Shaping a nanobody against the ATP synthase epsilon chain

How can a binder grip a surface where oily side chains lie among charges of both signs? It has to cover the former without leaving the latter cut off from water and unpaired. That is the problem this site on the Mycobacterium tuberculosis ATP synthase epsilon chain poses for a nanobody. Every structure and binding outcome here is computed, not measured.

Target sequence: AELNVEIVAVDRNIWSGTAKFLFTRTTVGEIGILPRHIPLVAQLVDDAMVRVEREGEKDLRIAVDGGFLSVTEEGVSILAESAEFESEIDEAAAKQDSESDDPRIAARGRARLRAVGAID

Starting nanobody: QVQLQESGGGLVQPGGSLRLSCAASGFTFSDYYMSWVRQAPEKGLEWVSTIDEDGSEGYYKDSVKGRFTVSRDNAKNTLYLQMNSLKPEDAAQYYCARLDPSGKAFVPLFFDLRGQGTQVTVSS

The two are predicted to dock like this:
């Protein structure tokens, strides 16, 4: 079975496709979503990374800012203020941001570092 | 009566390896996804890994992917977790769990935990 996934940032679709598994971090814990999961809504942590496992393709890794997860029988939607694929991330800039005194900038830095695999 | 018995924990140095086992009885083991979860002091339950019914597909939390391997032997009703390159962050009580077939998410609330767990300690 396949999981339909839609990742949407403010005013635009970031990615739509199918997956066999989605993993992310919510304010109540880490969650893995298989196809046909029961309905749920959860708030993502402020430094969240979303990992999408696809059949026969490289995992997508996405840094997400200000988002929530919505699961229905038809699929999973991630709604976020911003989202950035691993391939778009400047690791040096993310590391600098992660050291910021501003908690919002630091969280965005950590999310981006997680997406590129530099931190857990 | 559903029973799950974890074993194989211990004290290991950073970078070391352990293999955990979970013996299952009282249900048709091969009908269920099985999961490893862990709990560190003063923390909630944390999903680690899940394996499908026949062992063909394993799923992992991000921080253990590439280091841990989940497997199962349905003839022996046993679930395994090979843990390599252990880090201090991996230290926890490890439990195996049966995943409710109706709940298709790897969250602690859907894990059917029955055993005492096995302690993994990582220290230099």
């Amino acid at each position: 079975a396949e999981l339909n996934v839609e990742i949407v940032a403010v005013d635009r679709n970031i990615w739509s496709g199918t997956a066999k598994f989605l993993f992310t971090r919510t304010t109540v814990g880490e969650i893995g979503i298989l196809p046909r999961h029961i309905p749920l809504v959860a708030q993502l942590v402020d430094d969240a990374m979303v990992r999408v496992e696809r059949e026969g393709e490289k995992d997508l890794r996405i840094a997400v800012d200000g988002g929530f997860l919505s699961v229905t029988e038809e699929g999973v939607s991630i709604l976020a203020e911003s989202a950035e694929f691993e391939s778009e991330i400047d690791e040096a800039a993310a590391k600098q941001d992660s050291e910021s005194d501003d908690p919002r900038i630091a969280a965005r830095g950590r999310a981006r570092l997680r997406a590129v695999g530099a931190i857990d | 009566q559903v029973q799950l018995q974890e074993s194989g924990g211990g004290l290991v140095q950073p970078g070391g390896s352990l293999r955990l086992s979970c013996a299952a009885s009282g249900f048709t083991f091969s009908d269920y996804y099985m999961s490893w979860v862990r709990q560190a002091p003063e923390k909630g339950l944390e999903w680690v890994s899940t394996i499908d019914e026949d062992g063909s597909e394993g799923y992992y939390k991000d921080s253990v992917k590439g280091r841990f391997t989940v497997s199962r032997d349905n003839a022996k009703n046993t679930l395994y977790l090979q843990m390599n390159s252990l880090k201090p962050e991996d230290a926890a009580q490890y439990y195996c769990a049966r995943l409710d077939p109706s709940g298709k998410a790897f969250v602690p609330l859907f894990f059917d935990l029955r055993g005492q767990g096995t302690q993994v300690t990582v220290s230099s």

Numbering runs sequentially along each chain and follows no antibody scheme. All mutations are in the binder, and each variant is compared with its parent, the best design so far.

1. Is K104G+F106I something I'd regret ordering? No, predicted binding improves greatly. The starting design has no reliable placement on the target, but now the CDR3 backbone hydrogen-bonds to the target's backbone, G104 to target L34 and I106 to target G32. I106 also rests against target F21 and L34. Smaller side chains may let the backbones meet, though neither mutation can be credited alone. This variant becomes the parent.

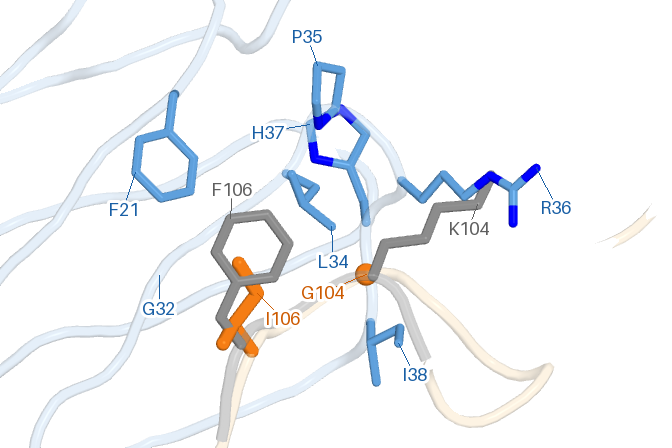
K104G+F106I, with old side chains gray, new ones orange and target residues, including F21, G32 and L34, blue. These views use one predicted model apiece and draw its polar contacts as dashes; only those that persist from model to model count as bonds in the text.

2. What's the binding verdict on Y33L+E53W? Unfavorable: predicted binding is far weaker. In the parent, Y33 of CDR1 lies against target L34 and R36, and E53 of CDR2 forms a salt bridge with that arginine. The variant finds no convincing pose, perhaps because it disturbs both the packing and the charge pairing around target R36.

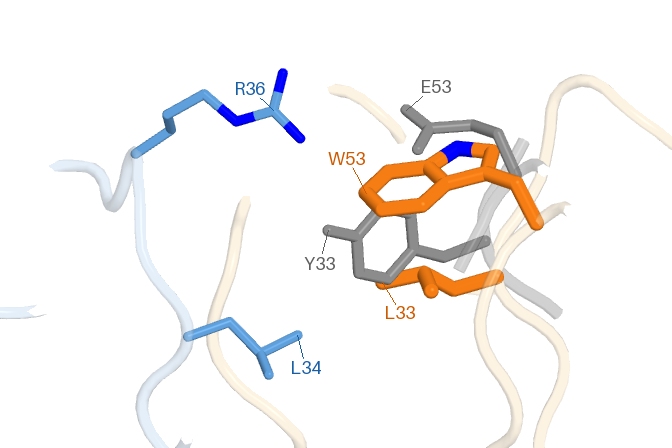
Y33L+E53W beside target L34 and R36.

3. Does binding survive A105G intact? No, it is predicted to weaken. Either residue at this CDR3 position only grazes the target around G32, I33 and I38, but with glycine, neighboring binder G104 loses its backbone bond to target L34. Binder E57 also loses its salt bridge to target K20. A more flexible loop is a plausible cause.

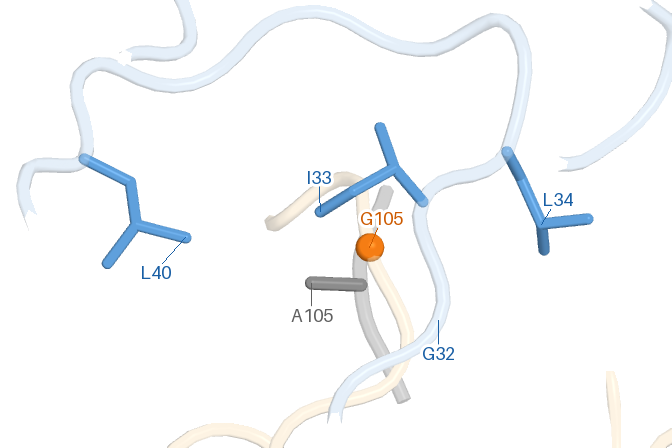
A105G with target G32, I33, L34 and L40.

4. Is Y33D+E57W+Y59Q+S102F expected to increase affinity? No; a large decrease is expected, and no dependable pose remains. The variant gives up Y33's packing and, in CDR2, both E57's salt bridge to target K20 and Y59's contact with target F21 and L34. S102 in CDR3 has only a glancing contact with target I38 to lose. Polar replacements for the tyrosines probably suit the hydrophobic patch poorly, but the effects cannot be separated.

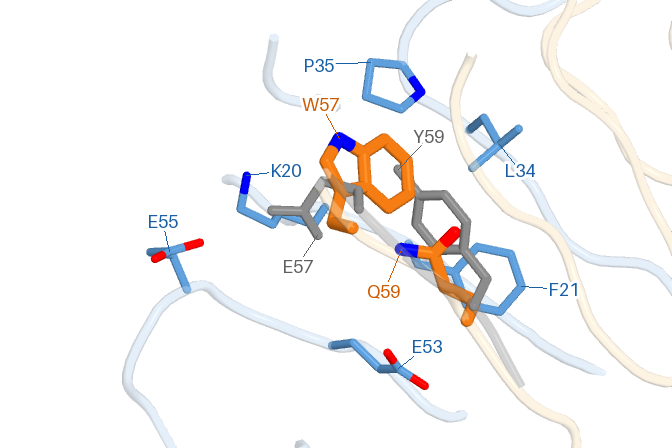
E57W+Y59Q near target K20, F21, L34 and E55.

5. Should I prioritize P108N? No, predicted binding falls. The CDR3 proline sits against target E30, whereas asparagine merely brushes target I31. Binder G104 loses its backbone bond, and binder Y33 its packing on target R36, suggesting that proline's stiffness helps position this parent's loop.

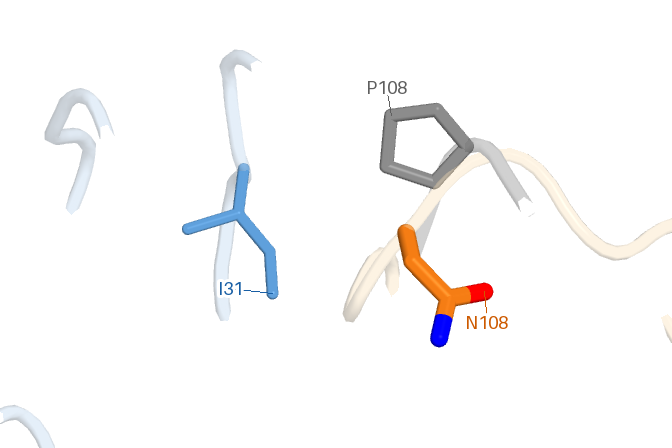
P108N near target I31, with the old binder laid onto the new pose.

6. Would I regret ordering S102Y+G104E? Probably; modelled binding gets worse. Position 102 stays at the fringe of target I38. E104 keeps the backbone bond, packs along target R36, H37 and I38, hydrogen-bonds to the backbone there and forms a salt bridge with R36. Binder E53, however, loses its own bridge to that arginine, so the glutamates may be competing for a partner.

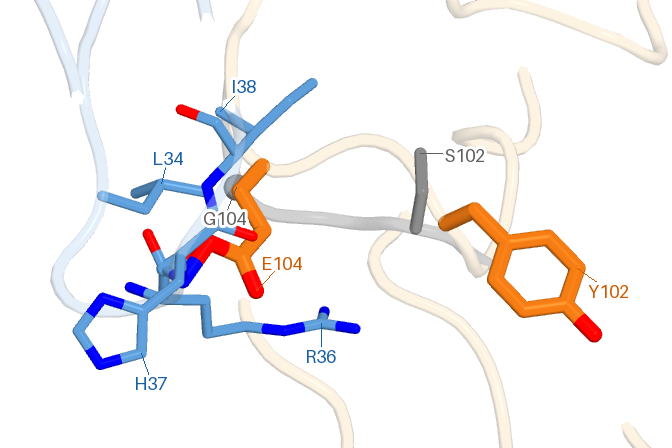
S102Y+G104E with target L34, R36, H37 and I38.

7. What's the verdict on Y33F? Unfavorable: weaker predicted binding. Without its hydroxyl, the ring still meets target L34 but no longer R36. Binder E53's salt bridge goes too, as does the contact of framework W47 with target F21. In this parent, the hydroxyl may help hold the arginine in place.

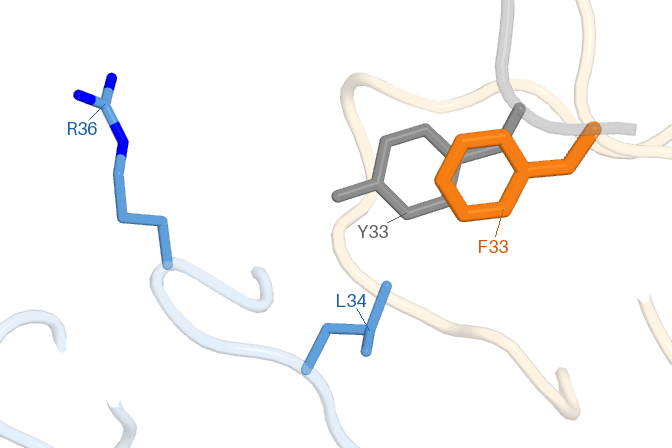
Y33F beside target L34 and R36.

8. Does binding survive Y33F+D100K+P101L+V107G intact? Yes, and it is predicted to improve. Here F33 reaches both target L34 and R36. In CDR3, K100 and L101 make no lasting target contact, and G107 trades valine's packing on target I31 for a light touch on E30. Binder W47 gains a backbone hydrogen bond to target E30, and binder Y59 settles against target K20. Since Y33F alone scores worse, the CDR3 changes apparently compensate, perhaps by reshaping the loop. All four mutations carry forward.

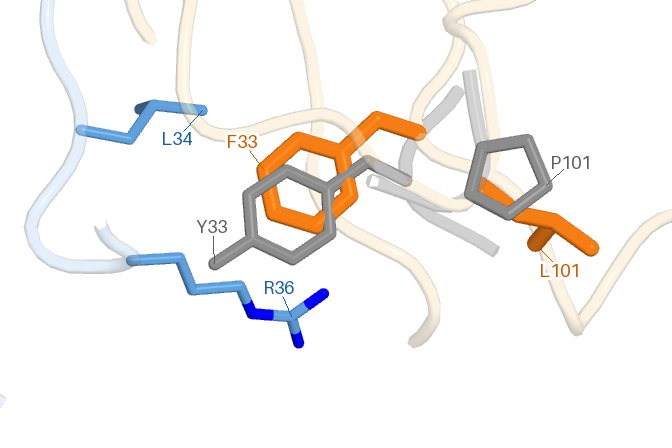
Y33F+P101L with target L34 and R36.

9. Is G103W+I106H expected to raise affinity? No; a steep drop is expected. In the parent, G103 skims target R36 and I38, while I106 nestles among target F21, G32 and L34. The variant has no trustworthy pose. Tryptophan may crowd the loop, histidine may be too polar for that patch, or both.

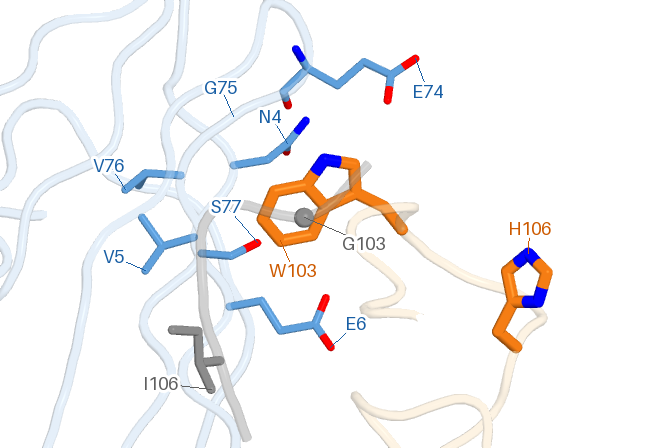
G103W+I106H with target N4 to E6 and E74 to S77, the old binder laid onto the new pose.

10. Should I prioritize F33M+F110Y when choosing what to make? No, computed binding falls. Y110 in CDR3 keeps phenylalanine's contacts with target I31 and I38 and adds L40. M33 meets target L34 but not R36, and binder E53's salt bridge disappears. The looser hold on the arginine may outweigh the added packing, though either mutation could be responsible.

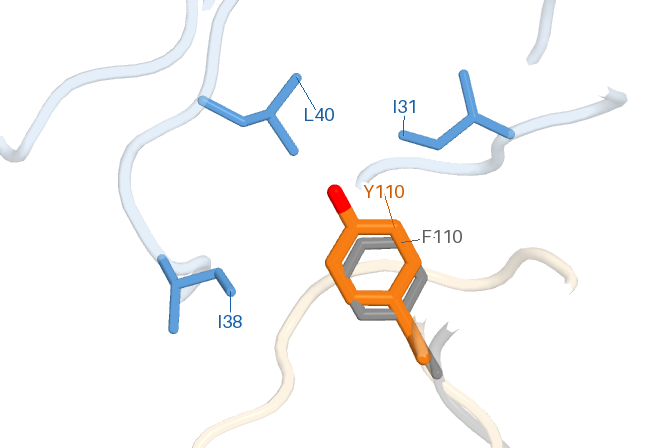
F110Y with target I31, I38 and L40.

11. Is G58T an order I'd regret? No, it improves predicted binding. The CDR2 glycine scarcely reaches target K20, whereas T58 makes a backbone hydrogen bond to it, although binder E57 stops packing against that lysine. Threonine's more restricted backbone may steady a shape suited to the bond. T58 joins the parent.

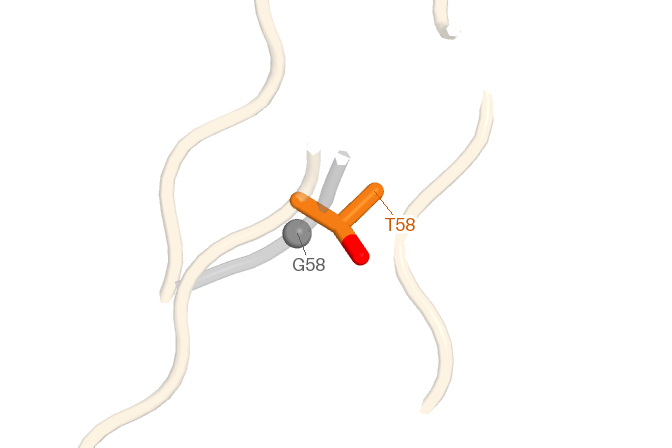
G58T, with no target residue close enough to be drawn.

12. What's the binding verdict on P108N in this parent? Indifferent: no real change is predicted. Proline now only grazes target E30, and asparagine has no steady partner, so there may be less to lose than in variant 5. Yet binder F33 and E53 both let go of target R36, and the contacts do not explain why that is tolerated. The parent keeps P108.

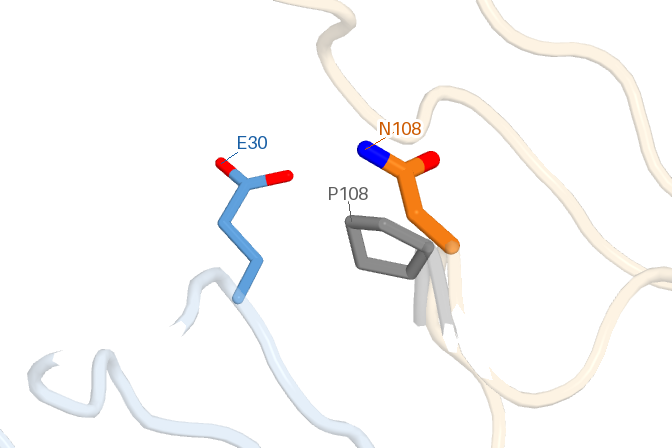
P108N near target E30.

13. Does binding survive F33M on its own? Yes, and the prediction improves. Methionine lies against target L34 and R36, as phenylalanine does, so the contacts do not explain the gain; its flexible chain may simply fit more closely. This casts suspicion on F110Y in variant 10, although that variant also lacks T58. M33 is kept.

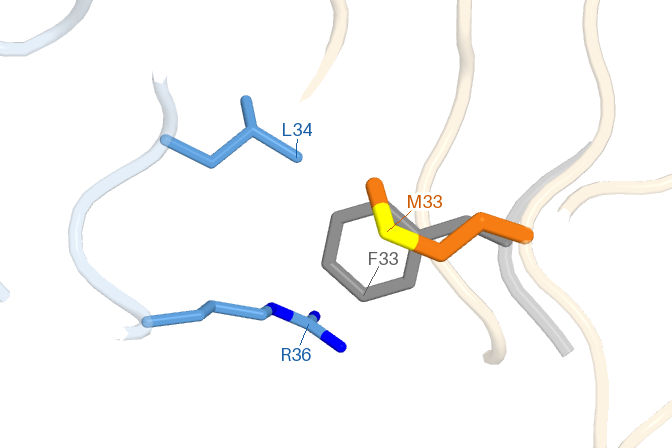
F33M beside target L34 and R36.

14. Is D52N+S102G+A105I+F110A expected to increase affinity? No; a large decrease is expected. Positions 52 and 102 have little target contact before or after. I105 gains packing on target I33 and L40, but A110 loses the ring's hold on target I31 and I38. Despite new framework salt bridges, binder M33 parts from target R36 and binder T58 loses its hydrogen bond. Uncovering the isoleucines is a plausible cost, but no mutation is isolated.

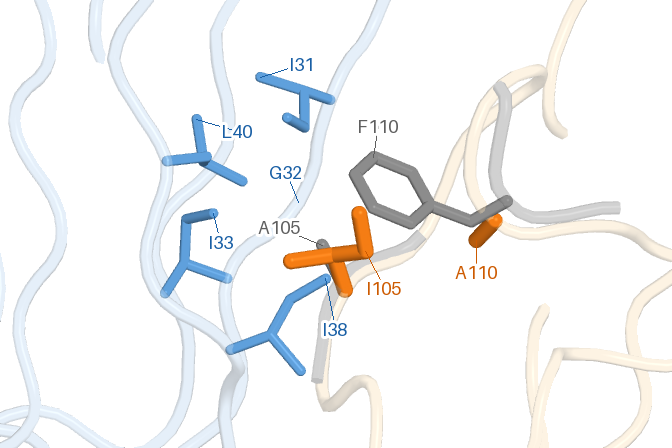
A105I+F110A with target I31, I33, I38 and L40.

The best design is variant 13, which carries Y33M+G58T+D100K+P101L+K104G+F106I+V107G. It has a confidently modelled interface and is predicted to bind far better than the start.

Final sequence: QVQLQESGGGLVQPGGSLRLSCAASGFTFSDYMMSWVRQAPEKGLEWVSTIDEDGSETYYKDSVKGRFTVSRDNAKNTLYLQMNSLKPEDAAQYYCARLKLSGGAIGPLFFDLRGQGTQVTVSS

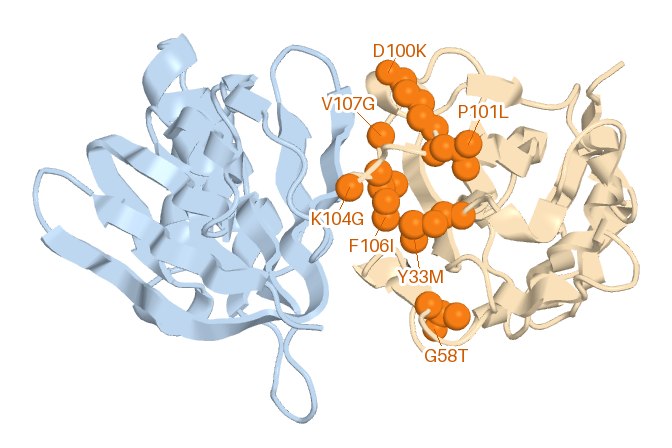
The whole final complex, with the target pale blue, the binder pale orange and side chains that differ from the start as orange spheres.

What does this target want from a binder? The predictions favor a CDR3 that pairs its backbone with target G32 and L34, using glycine at 104, alanine at 105 and isoleucine at 106. They favor hydrophobic cover around it: binder W47 and Y59 on target F21, F110 on target I31 and I38, and methionine at 33 across target L34 and R36. Polar contacts complete the fit, with binder E53 paired to target R36, binder E57 and T58 engaging target K20, and framework K61, D62 and K65 forming further salt bridges.

The predictions argue against glycine at 105 and, less certainly because the mutations come in groups, against bulk at 103, glutamate at 104, a polar residue at 106 and removing the rings at 59 or 110. Extra contacts do not ensure a better prediction when existing ones are displaced, and positions 33 and 108 are worth retesting whenever the rest of the binder changes.